The target was large ribosomal subunit protein bL9 from Planctomycetota.

Target sequence: MTTRKMRTPTFPRLPKGPNGGIQLMLIQNVEHLGKAGDVVEVKPGHANNYLLPEGLAIVATDHHKRMVDKHRAKLAEIEKQRLASLRQLADQLSKQSINVEANANDEGHLYGSVGATEIVSALKANGFTITSEQVRLEGVLKELGLYTVKIQLHQEVGTELKVWVVPTAAN

Starting nanobody sequence: EVQLVESGGGLVQPGRSLTLSCAASGSIADSDYVGWYRQAPGKQRELVAYILGEDTIYADSVKGRFTISRDNAKNSIYLQMNSLRPEDTALYYCARYIESNRKRLYWGQGTQVTVSS

Folding the sequences together gives this model.
């Protein structure tokens, strides 16, 4: 009969992170903590009594930290490129005018309305792919007119689009 | 009552130019929408161009070839049509939407443009 008990091992002191915790690399997904491959900082007790003994993590080396930092830098560059593309799209949209034809009475009041769906369809016809959630309208347009409609492509990237609501010939 | 009378239509060879005029019976304000529609044989009427103040919009099929303008002093709206194609053959209508105290939409009777060899 093996009488070995699970207990906190007396290892050499683990390297401390910036906040005084233990830096580990997860080797499996751990709910509420991270995914396999992540480098995390945890309280020493969580590391020594759970994550390490259960085989859920290993001590993060300087090599692991460099790999995570390199990965994070790559992701940041991808996001920077994505934001640059969205700003270019925003610039294109700010120079664009689109038309939405609608049935209106002699006083210019629409029999229906023009909302985000109609604007998205008109943008698609002009070669722009925008979602309804990106179109910021306070209600629907009910009259003929030229409108400046806010388009929010991203939390940090917004622009304005000129939308002509023009009469359609009765057919 | 506002009347719109189109003129300047006719028979023209492909690649040539034509200017349409629309005379309005009342004053044209910068706040008025003025524009051109056309209806080709067997097709639905379609937008060609609109102008409001200095802002313009064109149908994709005419961008770069047609220019809408207005002269408020002459109560007139113009459509300069360059590089005409057989597909531009249609009855051209002037339209005006007045944004004064009483919003009203007015149409002209049309002028025929025929582009053929």
């Amino acid at each position: 009969m093996t009488t070995r008990k699970m207990r906190t091992p007396t290892f050499p002191r683990l390297p401390k992170g910036p906040n005084g915790g233990i830096q580990l690399m997860l080797i499996q997904n751990v709910e509420h903590l991270g995914k396999a491959g992540d480098v995390v900082e945890v309280k020493p007790g969580h590391a020594n009594n759970y994550l390490l003994p259960e085989g859920l993590a290993i001590v993060a080396t300087d090599h692991h930290k460099r790999m995570v930092d390199k990965h994070r830098a790559k992701l940041a560059e991808i996001e920077k490129q994505r934001l640059a593309s969205l700003r270019q799209l925003a610039d294109q949209l700010s120079k664009q005018s689109i038309n939405v034809e609608a049935n209106a009475n002699d006083e210019g009041h629409l029999y229906g309305s023009v909302g985000a769906t109609e604007i998205v369809s008109a943008l698609k016809a002009n070669g722009f792919t925008i979602t309804s959630e990106q179109v910021r309208l306070e209600g629907v347009l009910k009259e003929l007119g030229l409108y400046t409609v806010k388009i929010q492509l991203h939390q940090e990237v917004g622009t304005e689009l000129k939308v002509w609501v023009v009469p359609t010939a009765a057919n | 009552e506002v009347q719109l009378v189109e003129s300047g239509g006719g028979l023209v060879q492909p690649g040539r130019s034509l200017t349409l005029s629309c005379a309005a019976s009342g004053s044209i304000a910068d706040s008025d929408y003025v524009g051109w529609y056309r209806q080709a044989p067997g097709k639905q009427r379609e937008l060609v161009a609109y102008i409001l103040g200095e802002d313009t919009i064109y149908a994709d099929s005419v961008k770069g070839r047609f220019t809408i303008s207005r002269d408020n002093a002459k109560n007139s709206i113009y459509l300069q049509m360059n590089s005409l194609r057989p597909e531009d053959t249609a009855l051209y209508y002037c339209a005006r939407y007045i944004e004064s105290n009483r919003k009203r939409l007015y149409w002209g009777q049309g002028t025929q443009v025929t582009v053929s060899s």

All structures and outcomes described here were predicted by a structural model and, though plausible, have not been checked by experiment.

The first mutant carried aspartate in place of Glu99, in the nanobody's CDR3 (residues are numbered sequentially along each chain). It ranked worse than its parent, the starting design. Glu99 had made no lasting contact with the target, yet with aspartate the model could no longer place the nanobody reliably. The replacement kept the negative charge and drew it closer to the backbone, but no lost contact explained the result. Glutamate stayed.

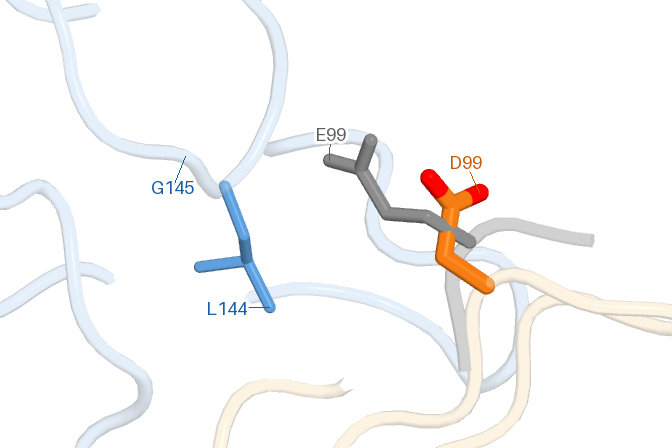
Aspartate (orange) in place of the nanobody's Glu99 (gray), with target residues Leu144 and Gly145 in blue. Throughout, dashed lines are the polar contacts of just the one model drawn; a bond that most other predictions lack is treated as absent in the text.

With asparagine in place of Glu99, the nanobody was predicted to bind more tightly. Like glutamate, asparagine formed no persistent contact with the target. It is nearly the size of aspartate but neutral, so the two mutants together suggested that removing the negative charge mattered more than shortening the side chain. This mutant became the parent.

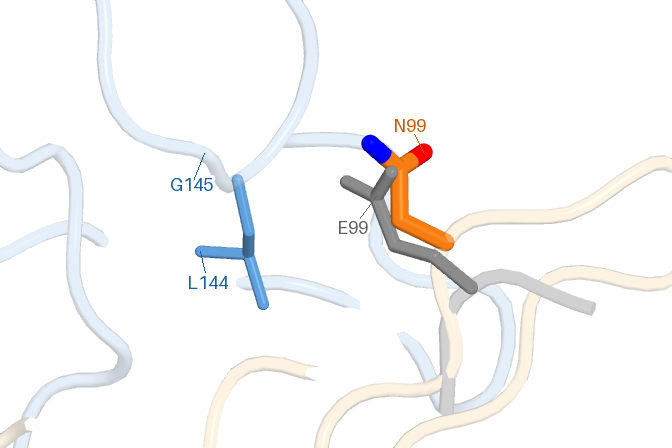
Asparagine in place of Glu99, shown with the target's Leu144 and Gly145.

Arginine in place of Tyr50, in CDR2, gave a far lower predicted affinity. The tyrosine had rested against Trp164, Val166 and Pro167, a nonpolar stretch of one target strand, and the mutant had no well-defined binding mode. A flexible, charged side chain was probably a poor substitute for a flat ring on a surface that offered little to compensate the charge. Tyr50 was retained.

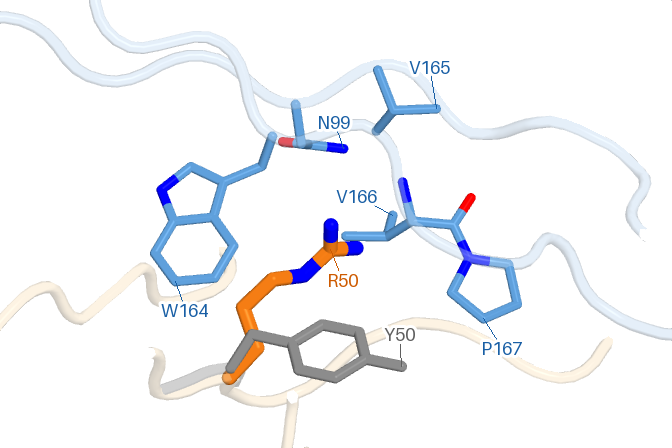
Arginine in place of Tyr50, overlaid on the parent's pose, with target residues Trp164, Val166 and Pro167.

A mutant with threonine in place of Tyr33, in CDR1, underperformed the parent in silico. Tyrosine had lain against the target's Gly145, Leu146 and Trp164 and formed a hydrogen bond to the backbone of Leu146. Threonine kept only the contact with Trp164. Being small and partly polar, it may have brought too little hydrophobic surface to this patch, and it was not carried forward.

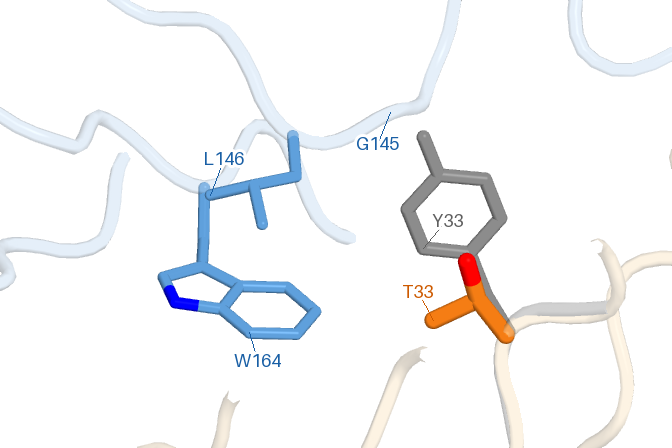
Threonine in place of Tyr33, beside the target's Gly145, Leu146 and Trp164.

With arginine in place of Tyr97, in CDR3, the nanobody was expected to be a much weaker binder. In the parent, the ring sat against Gly108 and Leu144 in two target loops; in the mutant, the arrangement of the complex became uncertain. Glycine leaves the backbone open to a flat ring, and leucine favors a nonpolar neighbor, so arginine plausibly suited both less well. The parent kept its tyrosine.

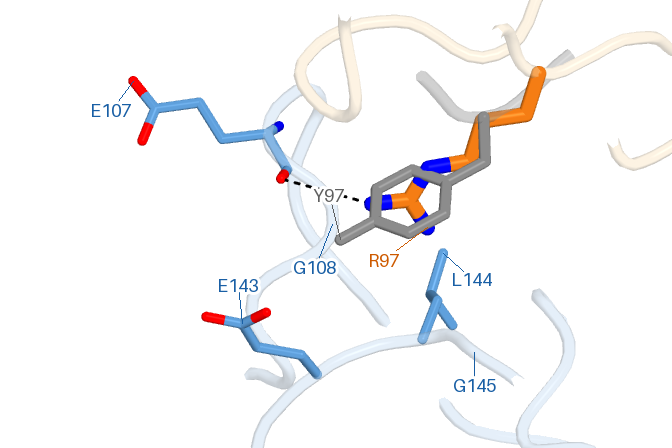
Arginine in place of Tyr97, with target residues Glu107, Gly108, Glu143 and Leu144.

Aspartate in place of Leu52, in CDR2, ranked far worse than the parent. Leucine had made hydrophobic contacts with the target's Leu146 and Trp164, and no dependable complex was found for the mutant. Burying a carboxylate against such side chains strips it of water without supplying a charged partner, which was the likely penalty here. Leu52 remained.

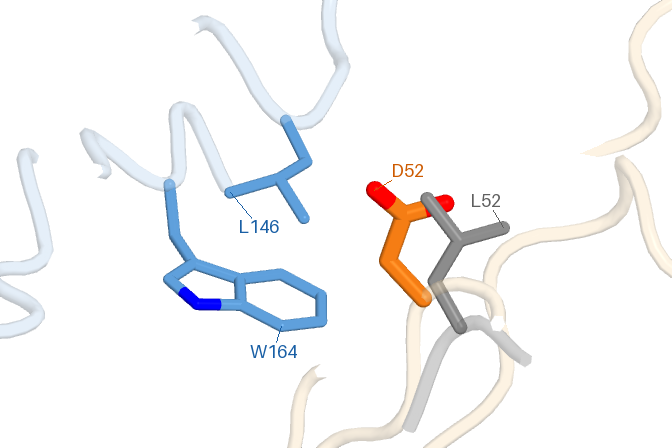
Aspartate in place of Leu52, superimposed on the parent's pose, with the target's Leu146 and Trp164.

Phenylalanine in place of Val34, in CDR1, raised the predicted affinity. Neither side chain engaged the target consistently, so the contacts did not account for the gain. This position usually points into the body of a nanobody, where a larger hydrophobic group might fill space and steady CDR1, but that was only an inference. The mutant, carrying both Phe34 and Asn99, became the parent.

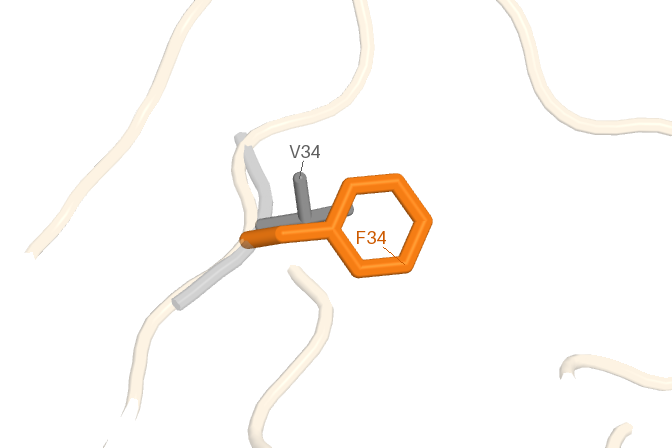
Phenylalanine in place of Val34, with no target residue near enough to be drawn.

The mutant with histidine in place of Leu105, in CDR3, was predicted to bind far more weakly. Leucine had touched the target's Asp106 and Pro167, and its backbone had formed a hydrogen bond with the backbone of Asp106. With histidine, the model could not settle on how the proteins met. Histidine can make the same backbone bond, so the fault more likely lay in the shape or polarity of its ring. The replacement was dropped.

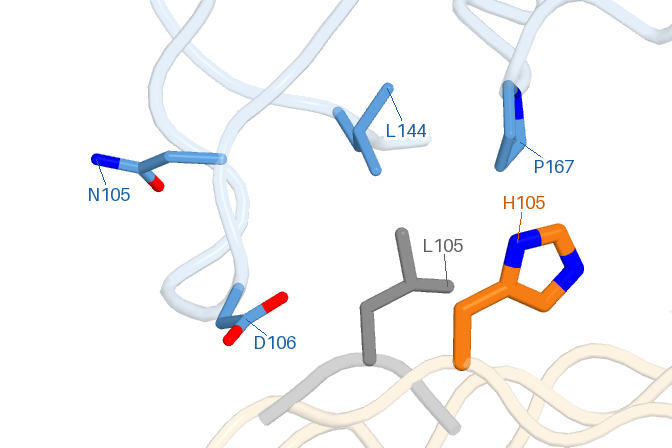
Histidine in place of Leu105, shown with target residues Asp106, Leu144 and Pro167.

Serine in place of Lys103, also in CDR3, underperformed by a wide margin in silico. Lysine had formed a salt bridge with Glu143 in a target loop, whereas the mutant lacked a convincing bound position. Serine has neither the charge nor the reach to reproduce that pairing, and the result suggested that the salt bridge helped to anchor CDR3. Lys103 was kept.

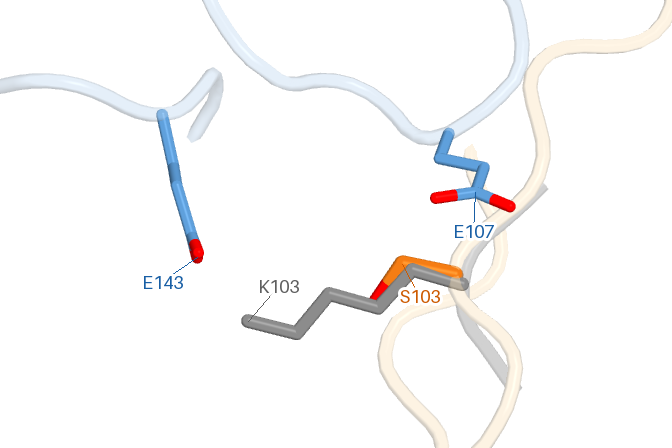
Serine in place of Lys103, with the target's Glu107 and Glu143.

With asparagine in place of Ile57, in CDR2, predicted affinity was much lower. Isoleucine had spanned two target strands, touching Ser97, Ile98 and Asn99 on one and Trp164 on the other. The mutant could not be positioned with any certainty. Although some of these neighbors were polar, the site appeared to need a nonpolar side chain more than an amide. The parent was unchanged.

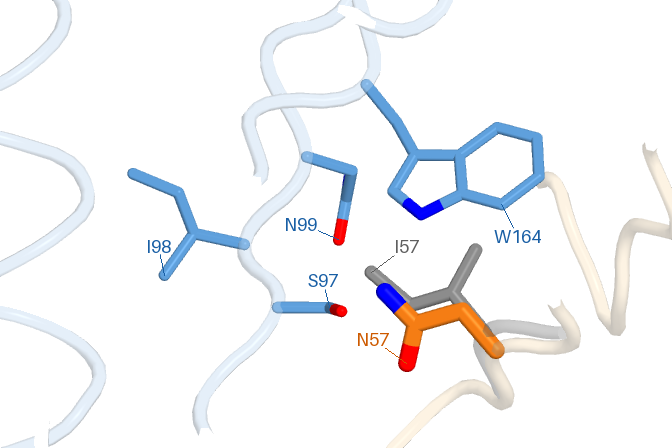
Asparagine in place of Ile57, overlaid on the parent's pose, with target residues Ser97, Ile98, Asn99 and Trp164.

Isoleucine in place of Tyr33 ranked about level with the parent. It touched only the target's Gly145, giving up tyrosine's contacts with Leu146 and Trp164 and the hydrogen bond to the Leu146 backbone. Neither the ring nor that bond therefore seemed essential. Isoleucine is branched like threonine but larger and wholly nonpolar, which may explain why it was tolerated, although the two were tried in different parents. With no clear gain, the parent kept Tyr33.

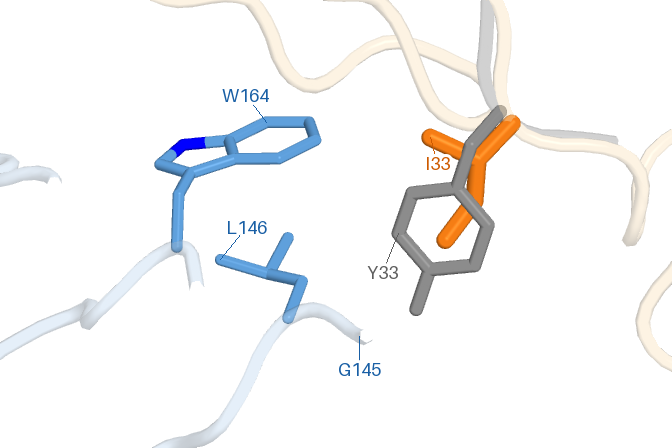
Isoleucine in place of Tyr33, beside the target's Gly145, Leu146 and Trp164.

A nanobody with aspartate in place of Ile57 was expected to be a far weaker binder. Where isoleucine had fitted against the target's Ser97, Ile98, Asn99 and Trp164, aspartate yielded no trustworthy model of the interface. Neutral asparagine had also fared badly, so charge alone was an unlikely explanation; the loss of hydrophobic surface was common to both. Ile57 stayed.

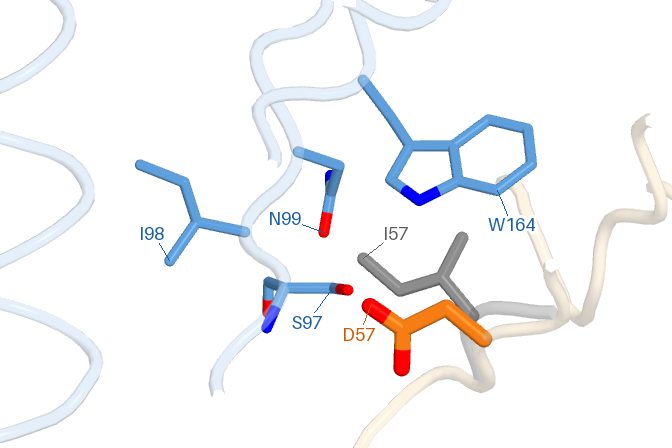
Aspartate in place of Ile57, superimposed on the parent's pose, with target residues Ser97, Ile98, Asn99 and Trp164.

Asparagine in place of Arg104, in CDR3, ranked much worse. Arginine had only grazed the target's Asp106, yet the mutant's placement on the target became unreliable. So slight a contact did not explain so large an effect. Arginine may have supported the shape of CDR3, or offered a favorable positive charge near the target's acidic Asp106 and Glu107. It was retained.

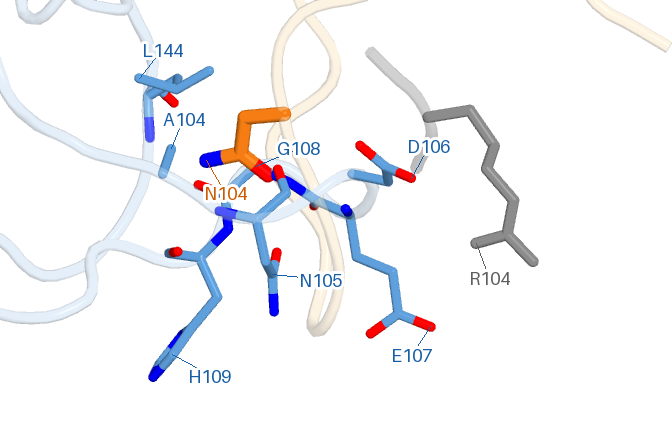
Asparagine in place of Arg104, overlaid on the parent's pose, with the target's Asn105, Asp106 and Glu107.

Threonine in place of Leu105 lowered the predicted affinity sharply. The parent's leucine had met the target's Asp106 and Pro167 and shared a backbone hydrogen bond with Asp106, while the mutant had no clear binding mode. Threonine and histidine differ greatly in shape, but both are more polar than leucine. Their similar outcomes suggested that nonpolar packing held this part of CDR3 where the backbones could pair. Leu105 remained.

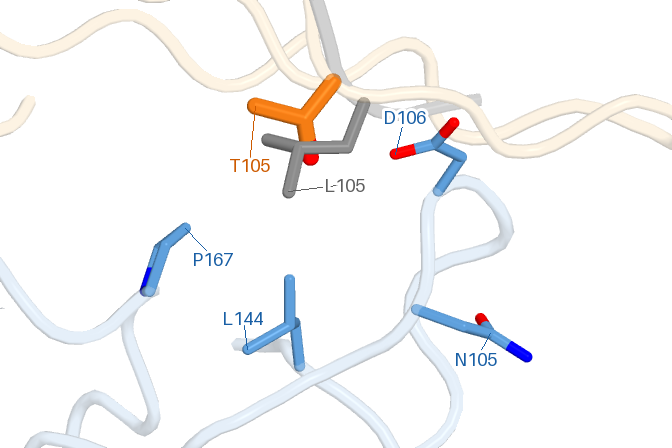
Threonine in place of Leu105, shown with target residues Asp106, Leu144 and Pro167.

With leucine in place of Ile57, the nanobody was predicted to bind about as tightly as the parent. Leucine preserved the contacts with the target's Ser97, Asn99 and Trp164 and lost the one with Ile98. Set beside asparagine and aspartate, it suggested that hydrophobic character mattered more here than the exact branching of the side chain. The parent kept isoleucine.

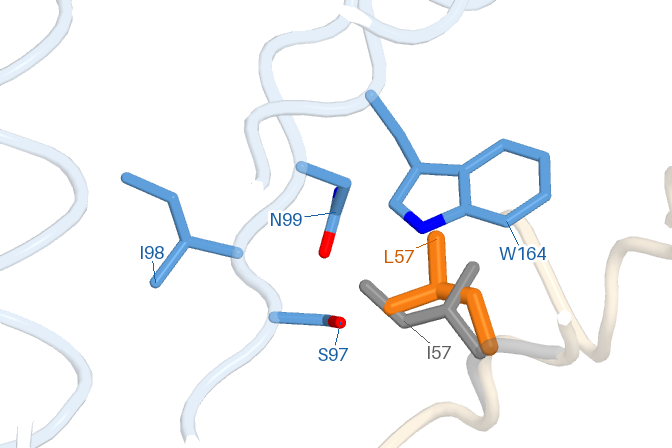
Leucine in place of Ile57, with the target's Ser97, Ile98, Asn99 and Trp164.

Leucine in place of Tyr33 outperformed the parent in silico. It kept the contact with the target's Trp164 but lost those with Gly145 and Leu146, including the hydrogen bond. Threonine had touched the same tryptophan and ranked worse, so the contacts alone did not explain the gain. Leucine offers more nonpolar surface than threonine and branches farther from the backbone than isoleucine, and it may have fitted against the tryptophan more comfortably than either of them or tyrosine. The replacement was adopted.

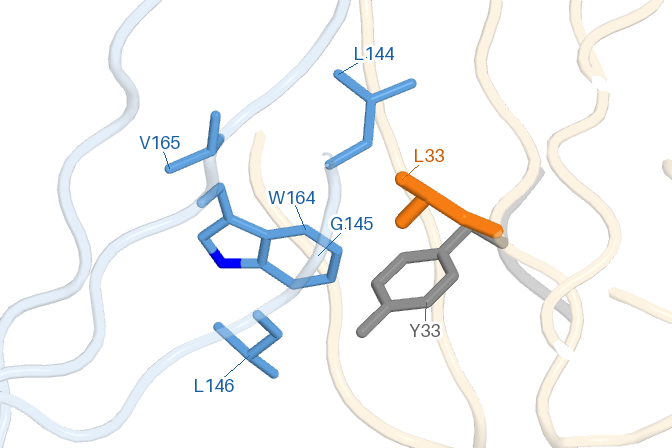
Leucine in place of Tyr33, beside target residues Gly145, Leu146 and Trp164.

The best design overall thus carried leucine in place of Tyr33, phenylalanine in place of Val34 and asparagine in place of Glu99. It ranked far better than the starting design, and its interface was predicted with confidence.

Final nanobody sequence: EVQLVESGGGLVQPGRSLTLSCAASGSIADSDLFGWYRQAPGKQRELVAYILGEDTIYADSVKGRFTISRDNAKNSIYLQMNSLRPEDTALYYCARYINSNRKRLYWGQGTQVTVSS

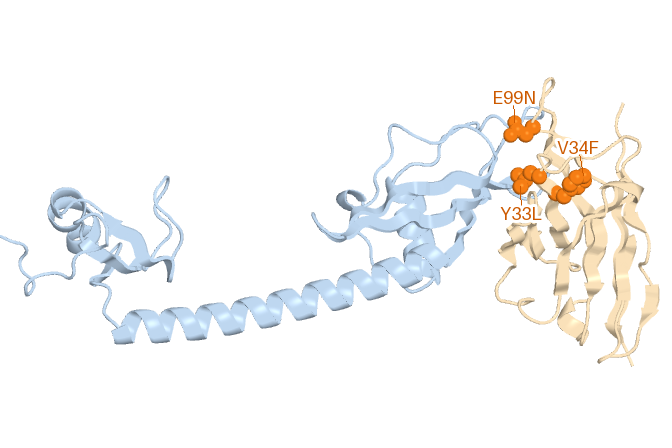
The whole final complex, with the target in pale blue, the nanobody in pale orange and the side chains that differ from the start as orange spheres.

The predictions favored a binder that covered the target's Trp164 and the surrounding strands with hydrophobic side chains. In the nanobody, these were an aromatic ring at position 50, leucine at 52, isoleucine or leucine at 57, and preferably leucine at 33. Beside them, the nanobody's Asp55 formed a salt bridge with the target's Lys162, while framework residues Tyr37, Arg45 and Trp107 met the target between Pro167 and Ala170; these positions were not varied, so their importance was untested.

Against the target's loops, the predictions favored a CDR3 with tyrosine at 97 to cover the target's Gly108 and Leu144, lysine at 103 to pair with its Glu143, arginine at 104 near its Asp106, and leucine at 105 against its Asp106, Leu144 and Pro167. Away from direct contact, they preferred phenylalanine at nanobody position 34 and neutral asparagine over an acidic residue at 99. The replacements to avoid, by these predictions, were those that put a polar or charged side chain at 50, 52, 57, 97 or 105, put a small polar one at 33, or removed the long, positively charged side chain at 103 or 104.